# Reshaping a minibinder's interface with LptC

The target was LptC, the periplasmic protein of the LPS export ABC transporter, from Chryseobacterium.

Target sequence: MVTQKTVIGFLIYLSFFSMFSCQSAELEHVRSKLLKKIQGFETANFPLLYFDRLYILEGTYITKGKFNIVPPKLEMHRGSDLKKHEDYIIFNSNGTVEKLYAENEKTAEQLLGKDTSGSNAVLYMKGGRFFIDAIQAFKMGGGFGTYRQEIKFENNKLFIQNGANCSVYLPVVKP

Starting minibinder: SKKEIMKIIIQQIKDLEGFLAYARKALKENLSKGEREFYEDLEYEFETSIKRLEKMLKRVKEQQ

Predicted starting complex, target first:
């Protein structure tokens, strides 16, 4: 005879897993591991990079192989007909990285700092190469992980590669 | 928190929309057969990924 206490205990156990939501706990765990990569972060290790200054997405391209920084013959993404916003990225002096989506630089600056607990990306160096690791959701029910993007600098441009998908950013210039 | 989870999903969607726009712009050009197939495959992958992420976002929005 299966006791009523055993069935009720199992249902309460399942409810606790549901109520505790693996999404929030898993996110905090992934974030904690991500933030360990910027312990002892020093901006001096990134002399070609501006900190606390917006970069604007100039364009994107698709590579068919190695992370190549190709001269101006590559098509740039600036002509997207579907966007009503510009894409911004900013590197904070503590090593966190923020992406912002706004109509212009003024609006992007207003968005900065609104959600200080929401840093989902970090900048770091490993083996002489530069990376941004970011949190991504990859399944229903609290599947979170990180993905790694390599970055390179050339002619005041920032190139970011995520697999075959590459982005080019320019520092926002102020008069 | 729920807001932080939504932020992550929304960022993923917006990034894919940018690459989807690139693929669609490339398909407006006079492409070789191989180039057209390449960008058509990317368009499908980006669209499919965006649809999946939109479903995830909706589910998160409906949580207490």
């Amino acid at each position: 005879m299966v006791t009523q206490k055993t069935v009720i205990g199992f249902l309460i156990y399942l409810s606790f897993f549901s109520m505790f939501s693996c999404q929030s706990a898993e996110l905090e765990h992934v974030r904690s591991k991500l933030l360990k990569k910027i312990q002892g972060f020093e901006t001096a290790n990134f002399p070609l990079l501006y900190f606390d200054r917006l970069y604007i997405l100039e364009g994107t391209y698709i590579t068919k192989g190695k992370f190549n920084i190709v001269p101006p013959k590559l098509e740039m993404h600036r002509g997207s007909d579907l966007k009503k916003h510009e894409d911004y990225i900013i590197f904070n002096s503590n090593g966190t990285v923020e992406k912002l989506y706004a109509e212009n630089e003024k609006t992007a600056e207003q968005l900065l700092g609104k959600d200080t607990s929401g840093s989902n990306a970090v900048l770091y160096m490993k083996g002489g190469r530069f990376f941004i690791d970011a949190i991504q959701a990859f399944k229903m029910g609290g599947g979170f992980g990180t993905y790694r993007q390599e970055i390179k600098f050339e002619n005041n441009k920032l190139f970011i590669q995520n697999g075959a998908n590459c982005s080019v950013y320019l520092p926002v210039v102020k008069p | 928190s729920k807001k932080e989870i939504m932020k992550i999903i929304i960022q993923q969607i917006k990034d894919l929309e940018g690459f989807l726009a690139y693929a669609r712009k490339a398909l407006k050009e006079n492409l070789s057969k191989g180039e057209r197939e390449f960008y058509e495959d990317l368009e499908y992958e980006f669209e499919t990924s965006i649809k999946r992420l939109e479903k995830m976002l909706k589910r998160v929005k409906e949580q207490q």

Every structure and binding effect described here was predicted by computation, not measured.

## Helix 1 and its neighbor

Step 1, K7E+K14V+F19K, was predicted to be deleterious, so the starting design remained the parent sequence. The binder's F19 had rested against target T60, I62, N165 and C166, whereas lysine reached only N165. V14 still met target Y101, and position 7 gave up only glancing contacts. Losing the aromatic ring was a plausible cause, though it was not tested alone.

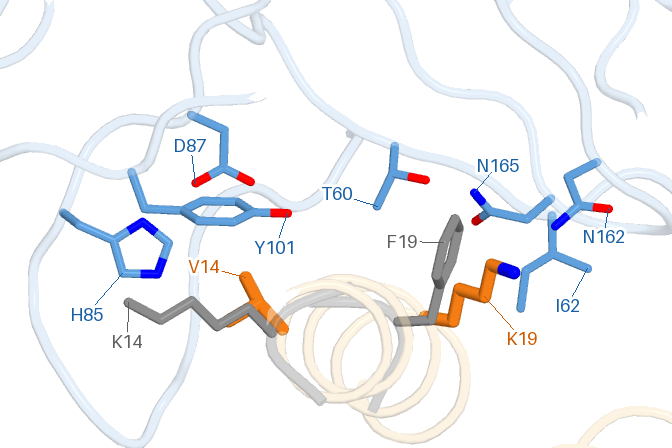
F19K and K14V near target T60, I62, Y101 and N165, with old side chains in gray, new ones in orange and target residues in blue. Only one of the repeated predictions is pictured each time, with dashes for its possible hydrogen bonds; the description keeps to bonds found in a majority of the models.

Step 2 introduced S49D on helix 2, and the predicted effect was positive. Serine had made no lasting contact, while aspartate lay against target K139, probably suiting its positive charge. Nearby, the binder's R52 and L53 gained contacts as M56 and R59 lost some. S49D joined the parent sequence.

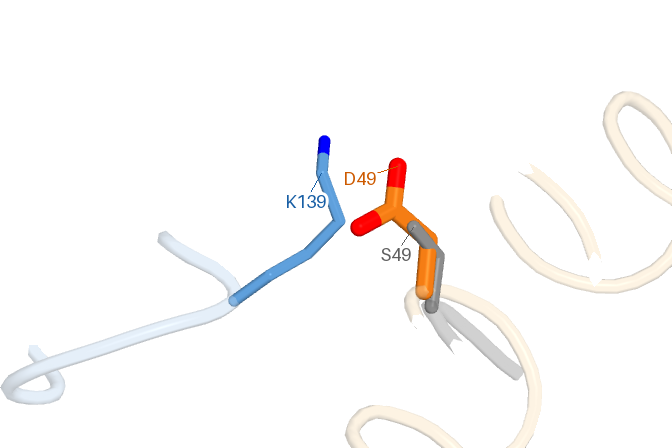
S49D beside target K139.

Q11Y, in step 3, was predicted to be neutral and was not kept. Glutamine had touched target Y101, and tyrosine extended that contact to K99 and L100. Covering more surface brought no computed advantage.

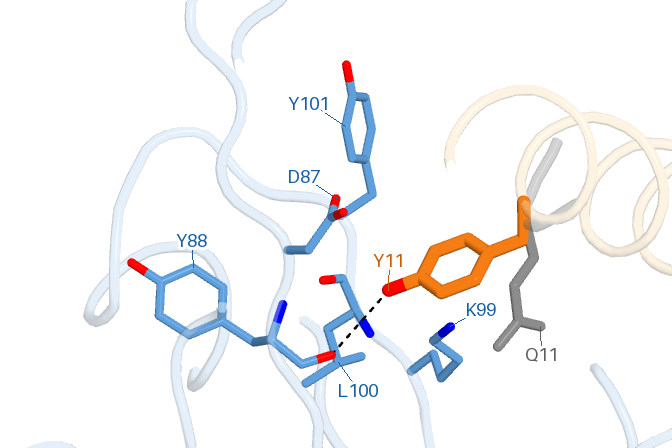
Q11Y with target K99, L100 and Y101.

In step 4, I9W was strongly disfavored by the calculation. Isoleucine had only grazed target A137, yet the tryptophan variant could not be placed reliably on LptC. The bulky ring may have crowded the interface or disturbed the binder's own core.

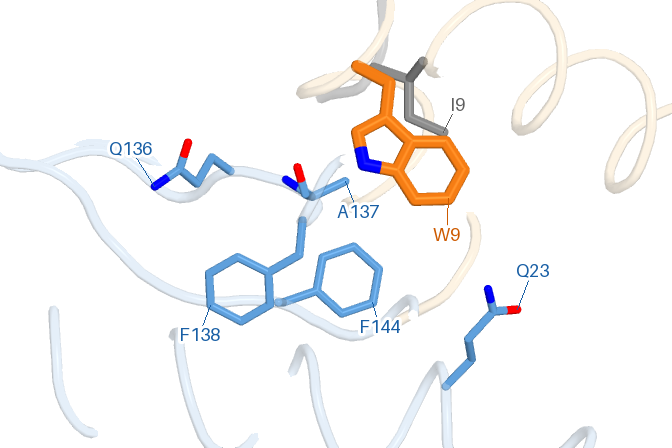
I9W overlaid on the parent's pose, near target Q136, A137 and F144.

Step 5 combined I5G+F38E+F46D, with a strongly negative predicted effect. In the parent sequence, I5 had leaned on target F144, F38 on target I62 and K64, and F46 on target I62. No convincing complex emerged, perhaps because so much hydrophobic surface disappeared at once.

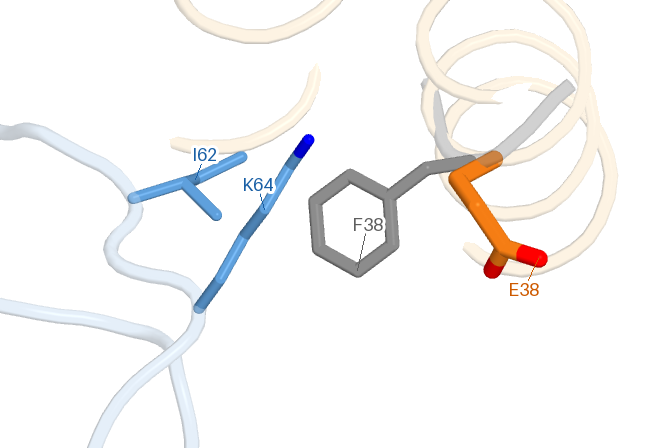
F38E overlaid on the parent's pose, beside target I62 and K64.

## Charged side chains along the helices

Step 6, K14R+A21G+E62A, was predicted to be beneficial, and all three mutations were carried forward. Arginine preserved lysine's contact with target Y101 and added a salt bridge to target D87 and a hydrogen bond to the target's H85 backbone, despite approaching its positively charged K83. Position 21 still only brushed target H77, and position 62 stayed out of contact. Arginine's broad, hydrogen-bonding tip was the likeliest contributor, but its effect was not isolated.

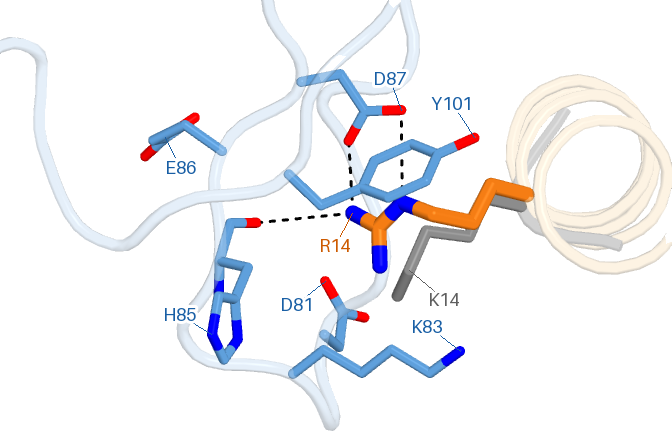
K14R among target K83, H85, D87 and Y101.

D15E+E35P+L53R, in step 7, was disfavored by the calculation. E15 kept the salt bridge to target K99 and added a hydrogen bond to target Y147, while R53 traded packing against target K139 for a bond to the target's A137 backbone. Position 35 lost a faint touch on target K64, and the binder's K7, I8 and D49 also lost contacts. Those losses, or proline's constraint on the helix, may have outweighed the new bonds.

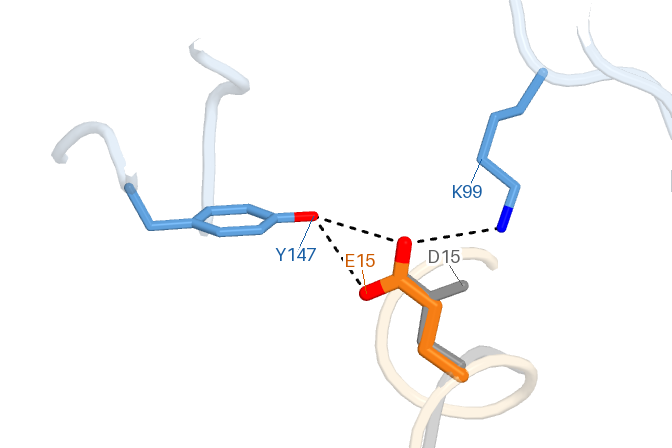
D15E with target K99 and Y147.

For R52Y, step 8, the predicted effect was negligible, and the parent sequence stood. Arginine had skimmed target K139 and M140. Tyrosine settled against K139 and bonded to its backbone, but the binder's L53 and M56 lost hold of that same residue, suggesting an even trade.

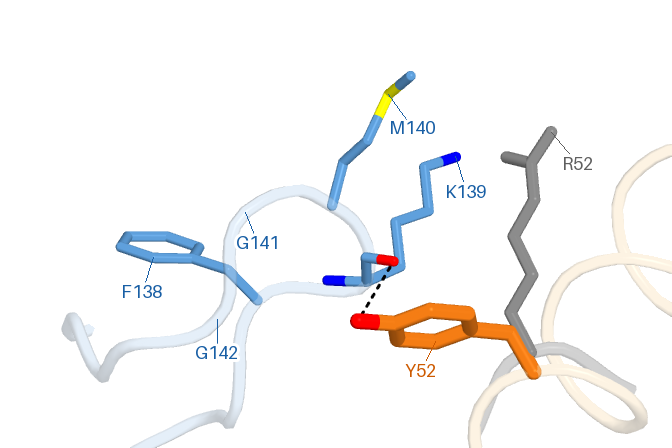
R52Y beside target K139 and M140.

Step 9, K7D+F46E+Q64F, was predicted to be deleterious. In the parent sequence, K7 now formed salt bridges with target E98 and D115, which aspartate could not do. Glutamate at 46 gave up the hydrophobic contact with target I62, and position 64 had no stable partner either way. Either loss could have mattered.

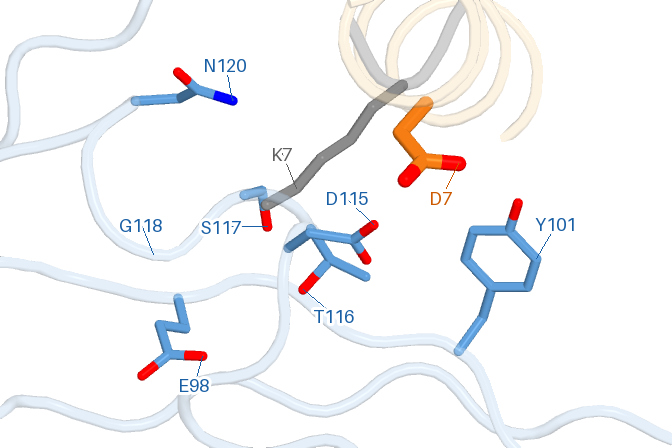
K7D near target E98, Y101, D115 and T116.

Step 10 brought Q11G+F38D+Q63A, which was predicted to be neutral and was set aside. Glycine lost most of glutamine's contact with target K99 and Y101, D38 replaced packing against target K64 with a salt bridge, and A63 still touched target F20. The effects may have been small or may have canceled.

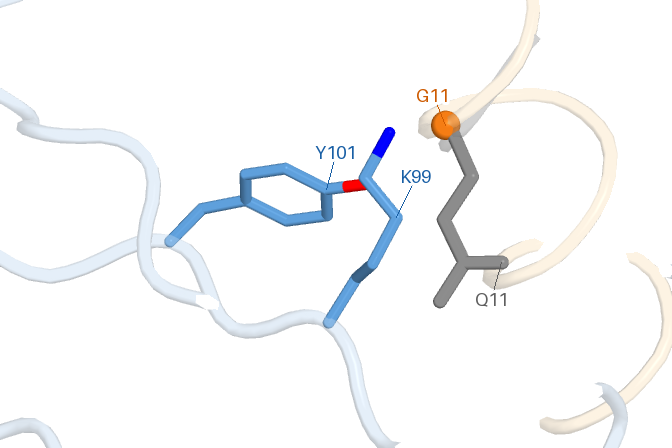
Q11G beside target K99 and Y101.

## The far end of helix 1

In step 11, K25L made no appreciable difference to the prediction and was not adopted. Lysine had touched target L74 and hydrogen-bonded to the target's M76 backbone. Leucine lay against target H77 instead, apparently an equally acceptable arrangement.

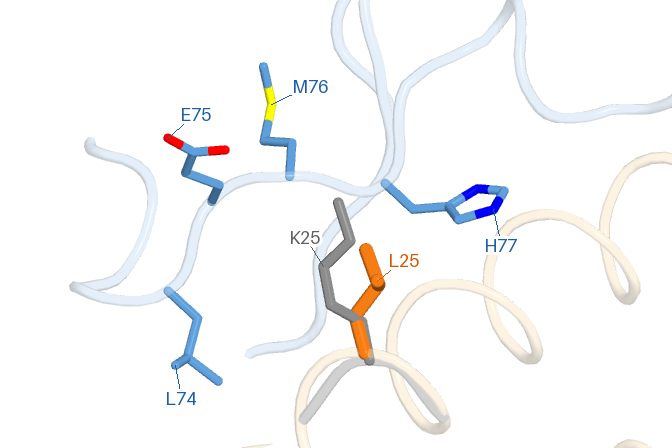
K25L with target L74, M76 and H77.

Step 12, I5W+F19N+Y22W, was predicted to be highly deleterious. The binder's Y22 had nestled among target Y61, I62, P72, L74 and M76, next to the patch covered by F19, while I5 had met target F144. The variant had no dependable placement, so the damage could not be traced to any one mutation.

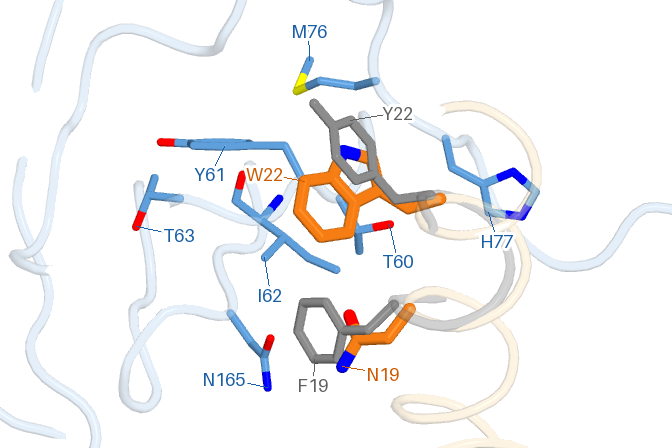
Y22W and F19N overlaid on the parent's pose, near target T60, Y61, I62 and N165.

E4S+F19S+Y22W followed in step 13, and the predicted effect was strongly negative. S4 replaced a salt bridge to target R31 with a hydrogen bond, S19 lost the phenylalanine's contacts, and W22 retained only target I62 from the tyrosine's surroundings. The larger ring evidently did not make up for its shrunken neighbor.

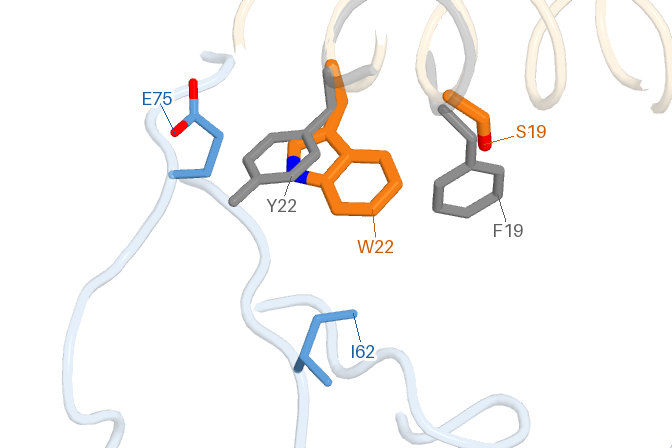
Y22W and F19S near target I62 and E75, with the old binder overlaid on the new pose.

Step 14, R14N+F19L+E29D, was heavily disfavored by the calculation. N14 still touched target Y101 but lost the bonds to target H85 and D87. Leucine at 19, although hydrophobic, reached only target N165, hinting that shape mattered there too. In the binder's loop, D29 exchanged contact with target L74 for a salt bridge to target K73.

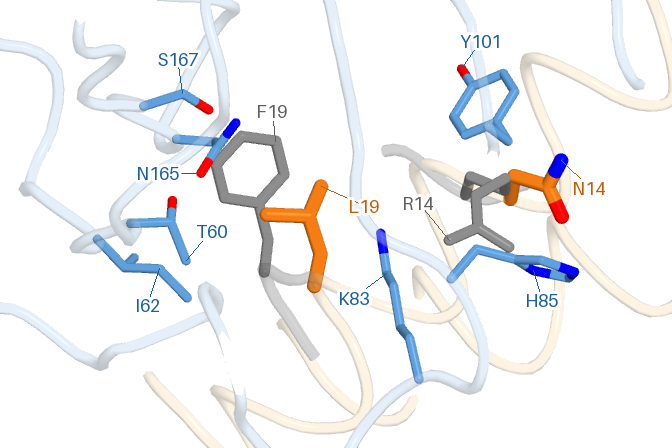
F19L and R14N with target I62, H85, Y101 and N165.

## Around target Y101 and K64

Step 15, K7L+Q11M+E35D, was favored by the calculation and became the parent sequence. L7 gave up the salt bridges to target E98 and D115 to lie against target Y101. M11 kept glutamine's partners, target K99 and Y101, and added L100. On helix 2, D35 turned a faint contact with target K64 into a salt bridge. Nonpolar cover for the tyrosine ring and the new charge pair could each have helped.

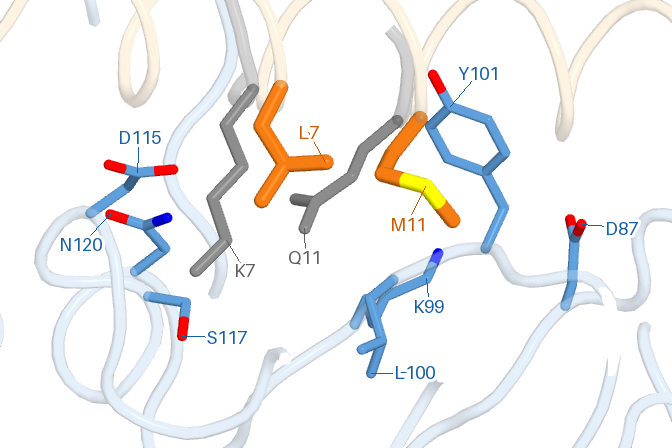
K7L and Q11M around target K99, L100, Y101 and D115.

F38Y, in step 16, was predicted to be neutral, so phenylalanine stayed. Both rings rested on target I62 and K64. Tyrosine added a hydrogen bond to the target's T63 backbone, which may simply have replaced one to water.

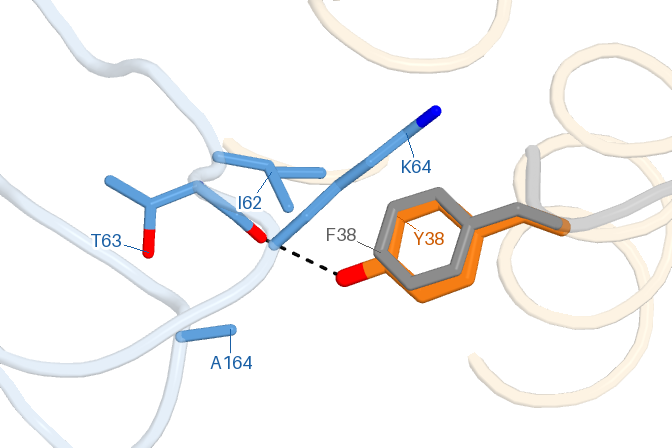
F38Y beside target I62, T63 and K64.

## Helix faces and the binder's tail

Step 17 tested Y22H, with a large negative predicted effect. Histidine kept target Y61 and I62 and reached E75, but lost P72, L74 and M76. The binder's F19 also slipped off target I62, and its K25 lost hydrogen bonds to the target backbone. The smaller, more polar ring seemed to unsettle the whole neighborhood.

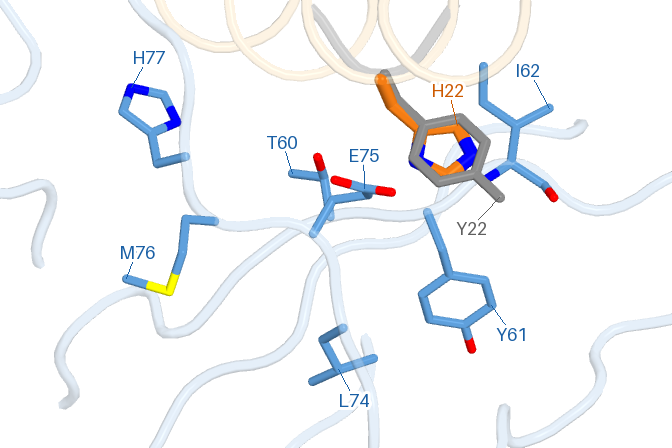
Y22H among target Y61, I62, L74, E75 and M76.

The step 18 mutation, Q64V, was predicted to be neutral and was dropped. Either side chain at the binder's tip only brushed target F20, so there was probably little to gain or lose.

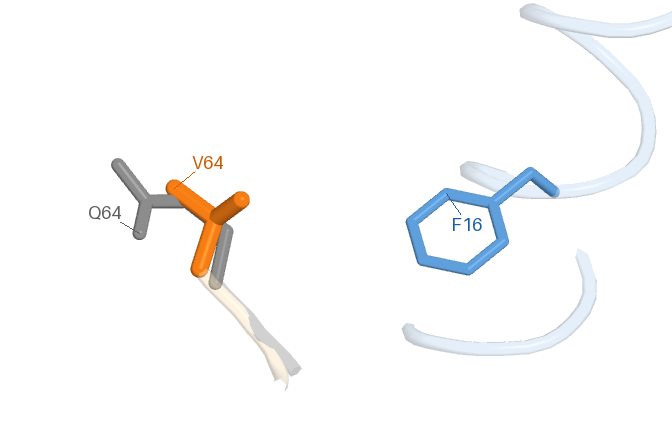
Q64V near target F16.

In step 19, R14V+E17Y+F46N was predicted to be strongly deleterious. Valine kept target Y101 but could not reproduce arginine's bonds to target H85 and D87. Position 17 lost its light touch on target H77, and N46 left target I62. The binder's L7 and I10 also came away from Y101, suggesting that the disruption spread along helix 1.

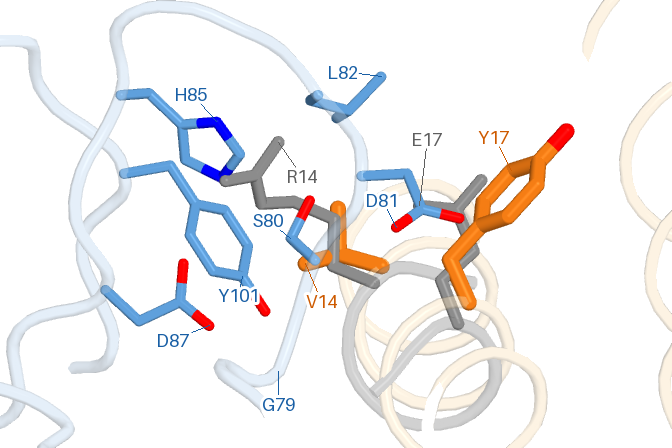
R14V and E17Y near target H85, D87 and Y101.

## The whole interface

The best design came from step 15 and was strongly favored over the start by the calculation. It carried K7L+Q11M+K14R+A21G+E35D+S49D+E62A.

Final sequence: SKKEIMLIIIMQIRDLEGFLGYARKALKENLSKGDREFYEDLEYEFETDIKRLEKMLKRVKAQQ

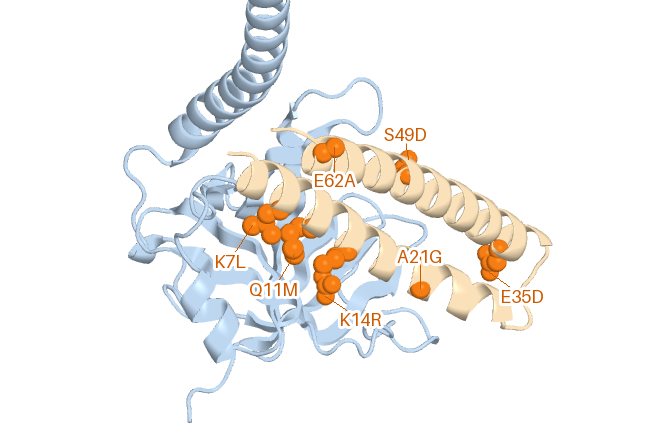
The final complex, with LptC in pale blue, the binder in pale orange and side chains that differ from the start as orange spheres.

The predictions favored a binder with F19 and Y22 covering the surface around target I62, supported by a hydrophobic F46. The evidence was most direct for Y22, since F19 and F46 changed only alongside other mutations. Near target Y101, the preferred combination had nonpolar L7 and M11, with R14 reaching target H85 and D87, although position 11 was tolerant. Aspartate was favored at binder position 49, facing target K139, and appeared to suit position 35, facing target K64. The binder's I8 and Q12 contacted the target strand around Q136 but were never varied.

The calculations argued against tryptophan at binder position 9, histidine at 22, and combinations that removed F19, F46 or R14. Extra contacts from tyrosine at 11, 38 or 52 brought no predicted gain. Overall, they favored preserving the aromatic packing and placing complementary charges around it.